# Reading an antibody interface on acyl carrier protein

The binder, an antibody Fv, covers a mostly helical surface of acyl carrier protein from Aliivibrio fischeri, where hydrophobic side chains lie among acidic ones. All structures and binding effects described here come from computation, with nothing measured.

Target: MLNIDVVIDAMDAAGISLDSDVTLKENQDIIFEDLGLDSLDLFNLFLELENLTDRAVPDEEVDNFKTISDILTKY

Starting design: VH: QVQLVQSGAEVKKPGASVKVSCKASGYTFTDSPIHWVRQAPGQGLEWMGWIKPKKDNTNYAQKFQGRVTMTRDTSISTAYMELSRLRSDDTAVYYCARNNGESILSTAYALLYWGQGTLVTVSS VL: DIQMTQSPSSLSASVGDRVTITCRASQSINSYLNWYQQKPGKAPKLLIYAASSLESGVPSRFSGSGSGTDFTLTISSLQPEDFATYYCQQFRQLPLTFGQGTKVEIK

Folding the sequences together gives this model.
Amino acid sequence: MLNIDVVIDAMDAAGISLDSDVTLKENQDIIFEDLGLDSLDLFNLFLELENLTDRAVPDEEVDNFKTISDILTKY
Amino acid sequence: QVQLVQSGAEVKKPGASVKVSCKASGYTFTDSPIHWVRQAPGQGLEWMGWIKPKKDNTNYAQKFQGRVTMTRDTSISTAYMELSRLRSDDTAVYYCARNNGESILSTAYALLYWGQGTLVTVSS
Amino acid sequence: DIQMTQSPSSLSASVGDRVTITCRASQSINSYLNWYQQKPGKAPKLLIYAASSLESGVPSRFSGSGSGTDFTLTISSLQPEDFATYYCQQFRQLPLTFGQGTKVEIK
């Protein structure tokens, strides 16, 4: 079950280095591009989420996950 | 239009170093990683690593760790790959490449844009 | 490292033939596989990404299929411009690895 703390841990495991956890918890609706994530960061994040959940997101659905909030509500 | 233009061919002796440049245009240089891929004559493709120009961070294939250095100069939208302690089996065409940037999963490591290649010949 | 093995290493075929190239991964890579075409003296050209998605501008005679460890690239009706070497490439994990290539020669 994904929650904000699990998603932040997955971002860290994916090698995504951002500001403090407090910043991410406050900015769950900011799109990943505006947080500074590039396409490699996003792939690695989804791979970590796949490892945690045993759910592989189909290629055609990846674009539905543009924010942390999208992951929390749609994953 | 996205374009990657590489420096010209190099001839080196064993033990030397080579630095190949890759100048990007047609997009915001800091938005996409640059990959380096080489191909020995008559052989297949070998991934060497990537550099993310925005934060100057890198990931090198273990085979090249300790001999390769990838850098960039964002003021001129140029990436560099330097390979040291050259051996004859480093003779190859060296390519820079980037992904297509169109979707998150499908763009991660799908190398759409390639430089023209730089032949590096290492001979005694 | 994930090893990618292509089969055959080379083939000769006639214009109009259906050509199938296979790629086998040493462990499951789900659908994280790309196909490239390379002509002599040129950089590789992306054909198929994520196992089955056709890159924009690539002719529809090219198709990809498979998941897990076994993948195919199919050219439904070979054309003279399809003379090239074809590579698969996995992106399930780093380092990225390519198959050794399949050279397609026109008979």

Residues are numbered sequentially along each chain, not by an antibody convention. At the start, heavy Leu105, Ala108 and Tyr109 and light Tyr32 and Phe91 surround the target's Phe43. Heavy Lys52 forms salt bridges with the target's Asp38 and Asp41, while light Asn30 and Tyr32 hydrogen-bond to its Glu50.

## Heavy CDR-H3 and its neighbors

What happens when heavy I104L and L105F, both in CDR-H3, enter the starting design?

Result: The mutant ranks better and becomes the running best. Ile104 has no steady contact, whereas Leu104 rests against the target's Asp59. Leu105 meets the target's Phe43 and Val62; Phe105 also reaches Leu42, Phe46 and Val57, and its backbone hydrogen-bonds to Asp59. Elsewhere, heavy Tyr109 gains a hydrogen bond to the target's Asn44, and heavy Asn99 loses one to Ser39. The ring plausibly fills a hydrophobic hollow, though the mutations share the credit.

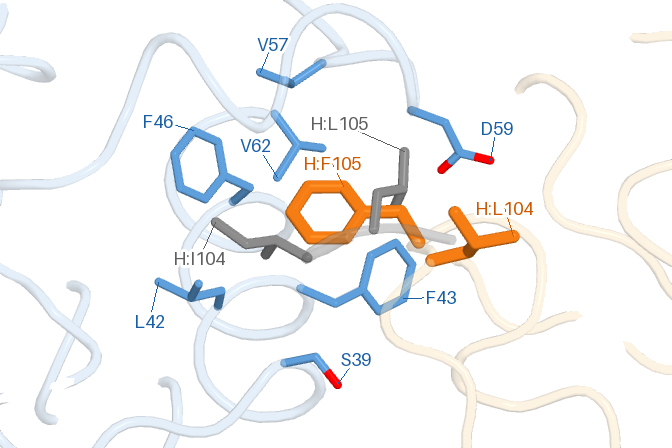
Heavy L105F and I104L near the target's Phe43, Phe46 and Asp59, with old side chains gray, new ones orange and target residues blue. Here and below, any dashes link polar atoms that lie close in one sampled model; the text counts only contacts that most of the models share.

How does the running best respond to heavy K52D, in CDR-H2, together with heavy Y109F?

Result: Predicted affinity is far lower, and no reliable pose emerges. Aspartate puts a negative charge where Lys52 pairs with the target's Asp38 and Asp41. Phenylalanine removes the hydroxyl that Tyr109 offers to Asn44. Either could be costly.

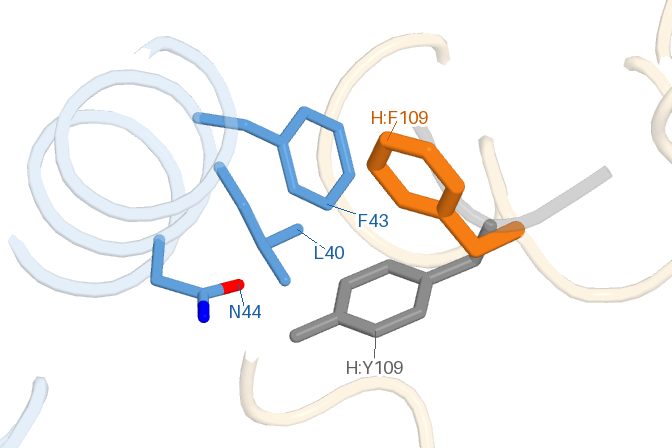
Heavy Y109F with the target's Leu40, Phe43 and Asn44.

What does heavy Y109F do alone?

Result: Computed binding goes down sharply, again without a dependable pose. Tyr109 lies against the target's Leu40, Phe43 and Asn44. Since the ring survives the mutation, the hydroxyl and its hydrogen bond to Asn44 appear important.

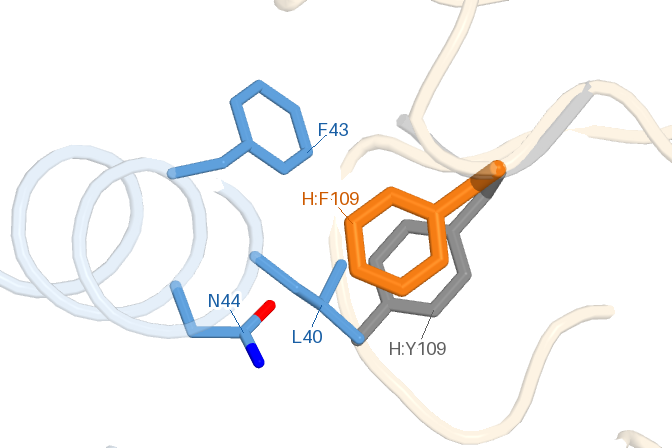
Heavy Y109F, laid onto the earlier design's pose, with the target's Leu40, Phe43 and Asn44.

How does heavy S103G, in CDR-H3, fare?

Result: It ranks better and is carried forward. Serine and glycine both only graze the target's Ser39, so contacts do not explain the gain. Glycine may let the loop bend more comfortably.

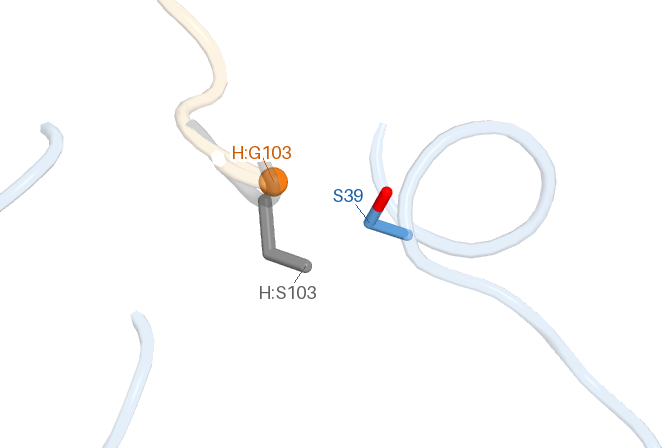
Heavy S103G beside the target's Ser39.

What follows from pairing heavy L104I with light Y32N, in CDR-L1?

Result: The pair is predicted to weaken binding greatly, leaving the pose uncertain. Isoleucine restores the starting residue where Leu104 touches the target's Asp59. Asparagine probably cannot match the reach of Tyr32, which now lies on the target's Leu47 and hydrogen-bonds to Glu50. Their effects cannot be separated here.

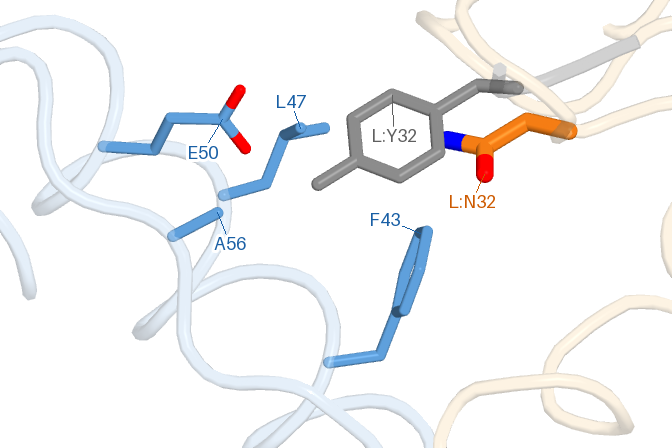
Light Y32N with the target's Phe43, Leu47, Glu50 and Ala56.

What is the effect of adding a hydroxyl through heavy F105Y?

Result: This mutant ranks far worse. Tyr105 keeps the target's Phe43, Phe46 and Val62 and leans on Asp59, but loses Leu42, Val57 and the backbone hydrogen bond to Asp59. Burying a polar hydroxyl is costly, which may shift the ring out of place.

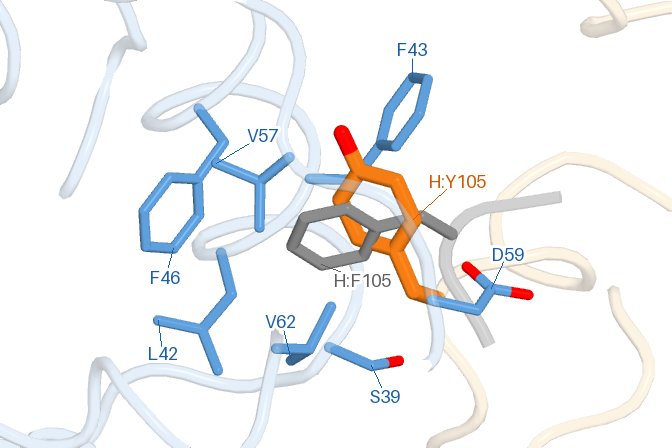
Heavy F105Y among the target's Leu42, Phe43, Phe46, Val57, Asp59 and Val62.

## Heavy CDR-H1 and light CDR-L1

Where does heavy P33E, in CDR-H1, leave the design?

Result: Predicted affinity is higher, and Glu33 joins the running best. Like proline, it sits against the target's Leu40. Heavy Lys55 picks up a hydrogen bond to the backbone of the target's Ser17, while heavy Trp50 loses touch with Leu40. These shifts do not clearly explain the improvement.

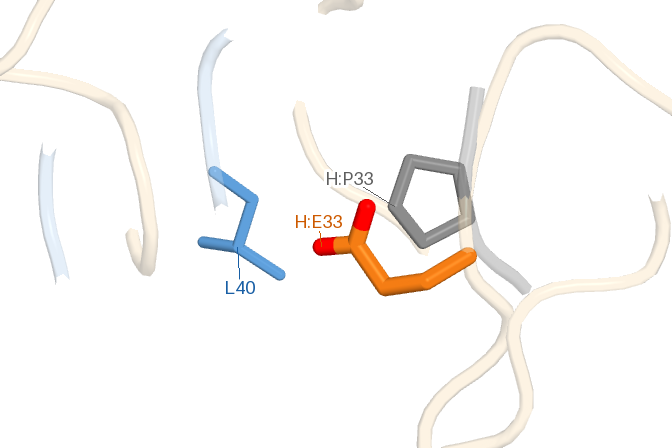
Heavy P33E beside the target's Leu40.

What happens with heavy E33S and light Y32A together?

Result: Computed binding falls steeply, and the binder finds no trustworthy placement. Serine shortens the side chain touching the target's Leu40, and alanine strips away the ring and hydroxyl that meet Leu47 and Glu50. Lost coverage is a plausible cause, but neither mutation is isolated.

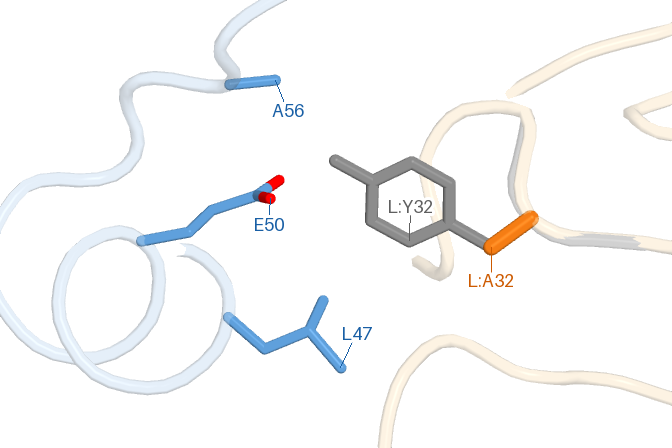
Light Y32A, laid onto the earlier design's pose, with the target's Leu47, Glu50 and Ala56.

And light Y32E by itself?

Result: It ranks far worse, with no convincing pose. Glutamate removes the ring from the target's Leu47 and replaces a hydrogen-bond donor with a negative charge near Glu50. Asparagine, alanine and glutamate all lack tyrosine's ring and long-reaching hydroxyl, a likely common thread.

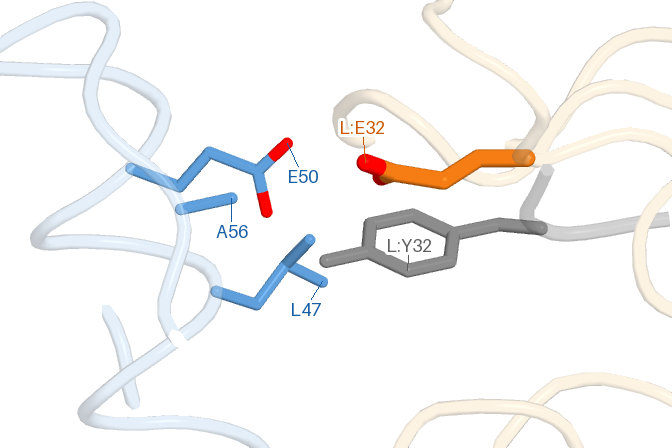
Light Y32E with the target's Leu47, Glu50 and Ala56.

## The loops around the target's Asp59 and Phe43

How does a polar side chain do in heavy L104N?

Result: The mutation is predicted to weaken binding substantially. Leu104 lies against the target's Asp59, but Asn104 hardly reaches it. Although asparagine can donate hydrogen bonds, leucine's shape and nonpolar surface seem more useful here.

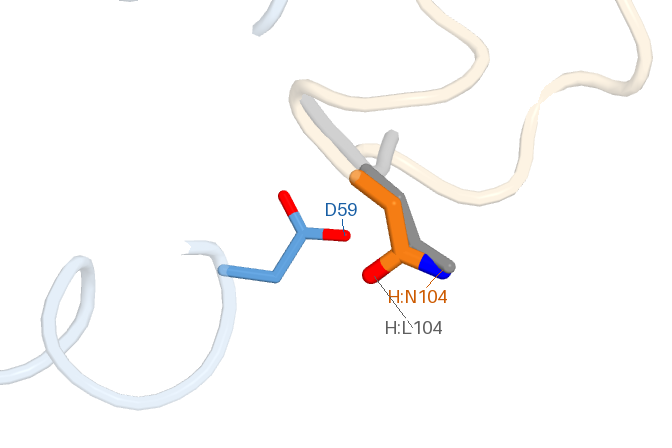
Heavy L104N beside the target's Asp59.

What comes of heavy L104F combined with heavy S106R?

Result: Predicted affinity is much lower. Phe104 makes no lasting target contact. Ser106 hydrogen-bonds to the target's Asp59 through both backbone and side chain; Arg106 trades this for packing and a salt bridge. The backbone hydrogen bond from heavy Phe105 to Asp59 also disappears. The salt bridge apparently cannot repay these losses, whichever mutation causes them.

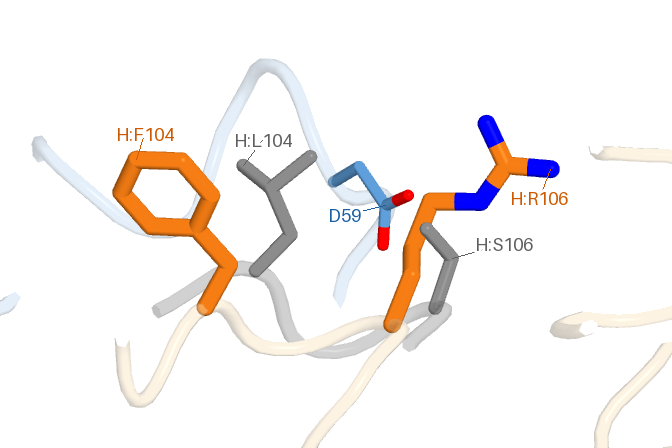
Heavy S106R and L104F around the target's Asp59.

How do heavy A108Y and light F91Y, in CDR-L3, perform together?

Result: The mutant ranks far worse and cannot be placed reliably. Heavy Ala108 and light Phe91 both press on the target's Phe43. A new ring at one position and a hydroxyl at the other may crowd it, though the blame cannot be divided.

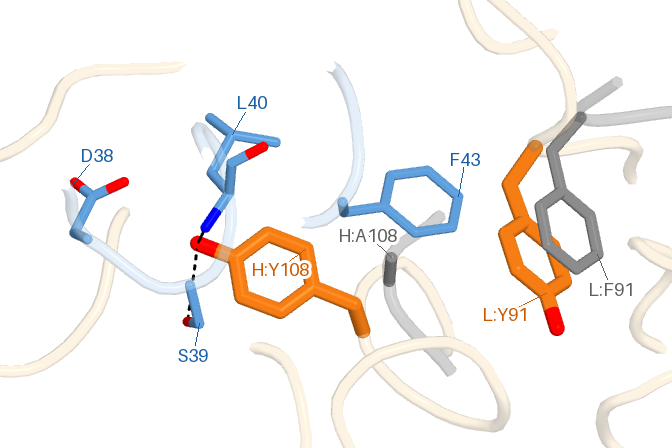
Heavy A108Y and light F91Y with the target's Asp38, Ser39, Leu40 and Phe43.

What if heavy F105Y is paired with light R92F, in CDR-L3?

Result: Computed binding drops a long way, and the pose is unresolved. In the running best, light Arg92 forms a salt bridge with the target's Glu50 and a hydrogen bond with Asn51, which a phenyl ring cannot supply. Yet F105Y alone already ranks far worse, so the cost of R92F remains unknown.

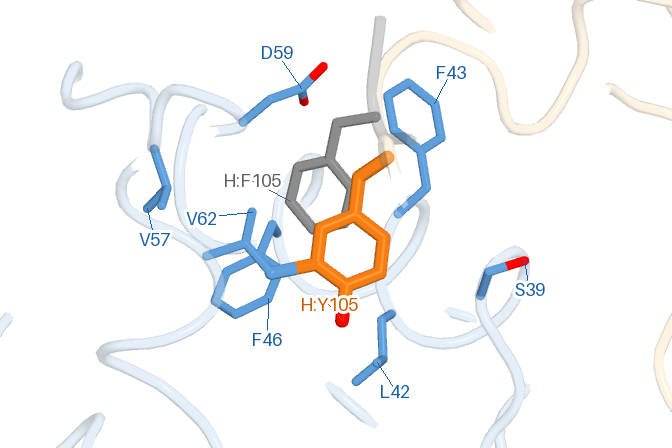
Heavy F105Y among the target's Leu42, Phe43, Phe46, Val57, Asp59 and Val62.

What about heavy F105Y with heavy A108K?

Result: This pairing is also predicted to weaken binding greatly, with no credible pose. Lysine brings length and charge to where Ala108 meets the target's Phe43. That may fit poorly, but Tyr105 could account for the outcome by itself.

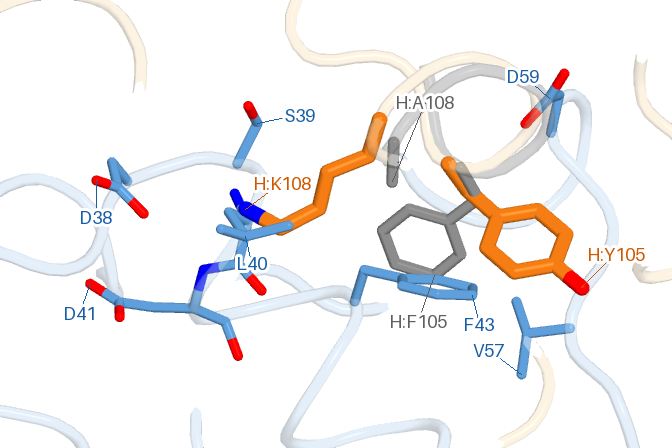
Heavy F105Y and A108K, laid onto the earlier design's pose, near the target's Leu40, Phe43 and Asp59.

How does a positive charge fare in heavy F105K?

Result: It ranks far worse. Lys105 gains a salt bridge to the target's Glu50, a hydrogen bond to the Val57 backbone and contact with Leu47, but gives up Leu42 and Val62. Farther off, heavy Lys52 loses its salt bridge to the target's Asp38, and heavy Lys52 and Glu33 both leave Leu40. New polar contacts seem a poor exchange for a well-filled hydrophobic hollow.

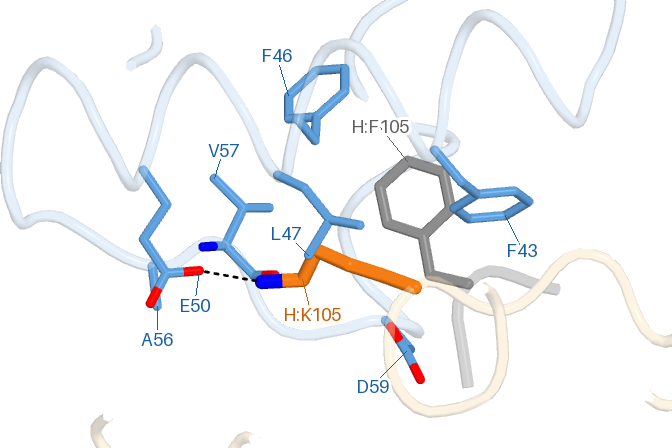
Heavy F105K with the target's Phe43, Phe46, Leu47, Glu50, Val57 and Asp59.

What do heavy A108S and L111F, both in CDR-H3, do together?

Result: Computed binding goes up, and both mutations enter the running best. Ser108 stays against the target's Phe43, as alanine does, while neither Leu111 nor Phe111 steadily touches the target. Contacts therefore leave the gain unexplained. Better support for the loop is possible, but neither mutation can be credited alone.

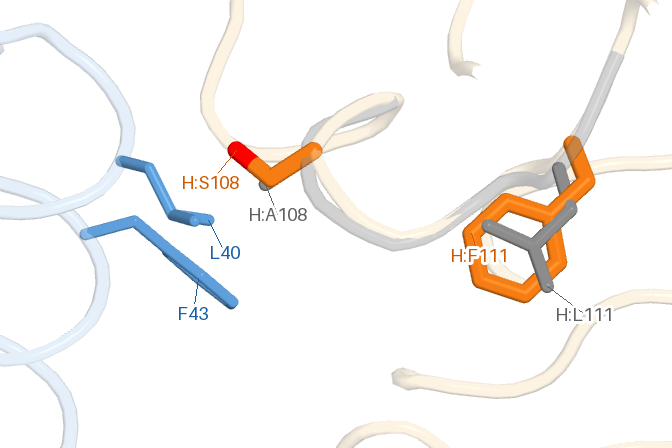
Heavy A108S and L111F with the target's Leu40 and Phe43.

What is the effect of light Q93S, in CDR-L3?

Result: Predicted affinity is essentially unchanged, so the running best keeps glutamine. Neither side chain holds a contact with the target, which probably explains the indifference.

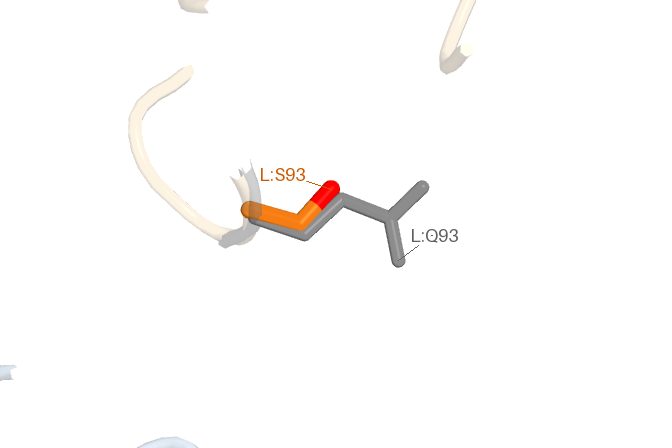
Light Q93S, with no target residue near enough to be drawn.

How does heavy F105Y behave now that heavy Ser108 and Phe111 are present?

Result: The mutant ranks far worse. This time Tyr105 retains the target's Val57 and the backbone hydrogen bond to Asp59, yet it again loses Leu42. That repeated loss suggests the hydroxyl keeps the ring from seating fully.

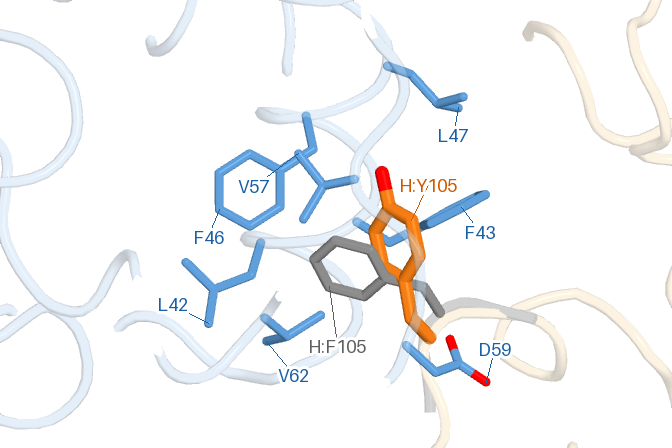
Heavy F105Y among the target's Leu42, Phe43, Phe46, Val57, Asp59 and Val62.

## The whole interface

The overall best carries heavy P33E, S103G, I104L, L105F, A108S and L111F, with the light chain unchanged. It ranks far better than the start, and its interface is predicted with confidence.

Final design: VH: QVQLVQSGAEVKKPGASVKVSCKASGYTFTDSEIHWVRQAPGQGLEWMGWIKPKKDNTNYAQKFQGRVTMTRDTSISTAYMELSRLRSDDTAVYYCARNNGEGLFSTSYAFLYWGQGTLVTVSS VL: DIQMTQSPSSLSASVGDRVTITCRASQSINSYLNWYQQKPGKAPKLLIYAASSLESGVPSRFSGSGSGTDFTLTISSLQPEDFATYYCQQFRQLPLTFGQGTKVEIK

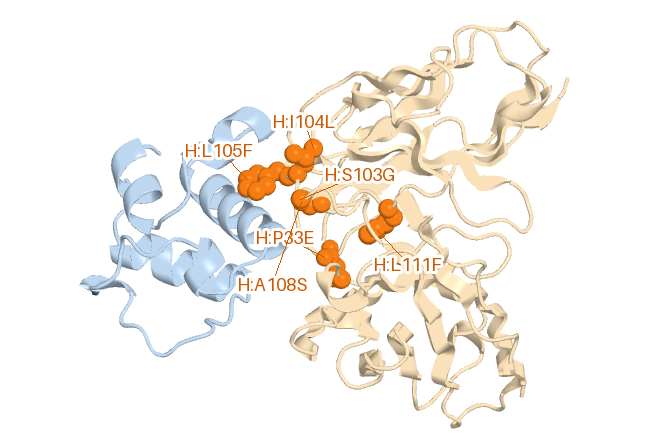
The final complex, with the target pale blue, the binder pale orange and side chains that differ from the start as orange spheres.

For this target, the predictions favor phenylalanine at heavy 105, against the hydrophobic cluster of Leu42, Phe43, Phe46, Val57 and Val62. They favor tyrosine at heavy 109 and light 32, pairing a ring for packing with a hydroxyl for the target's Asn44 and Glu50 respectively. Leucine suits heavy 104, beside the target's Asp59.

The best design also keeps heavy Lys52 at the target's Asp38 and Asp41, heavy Ser106 at Asp59, light Arg92 at Glu50 and Asn51, and light Phe91 and a small heavy 108 at Phe43, although these positions are changed only in combinations. Heavy Glu33 and Gly103 are favored for reasons the contacts leave open.

The predictions argue against a hydroxyl or positive charge at heavy 105, asparagine at heavy 104, losing the hydroxyl at heavy 109, and glutamate at light 32. Even on this acidic target, they favor preserving close packing and existing hydrogen bonds over trading them for a new salt bridge.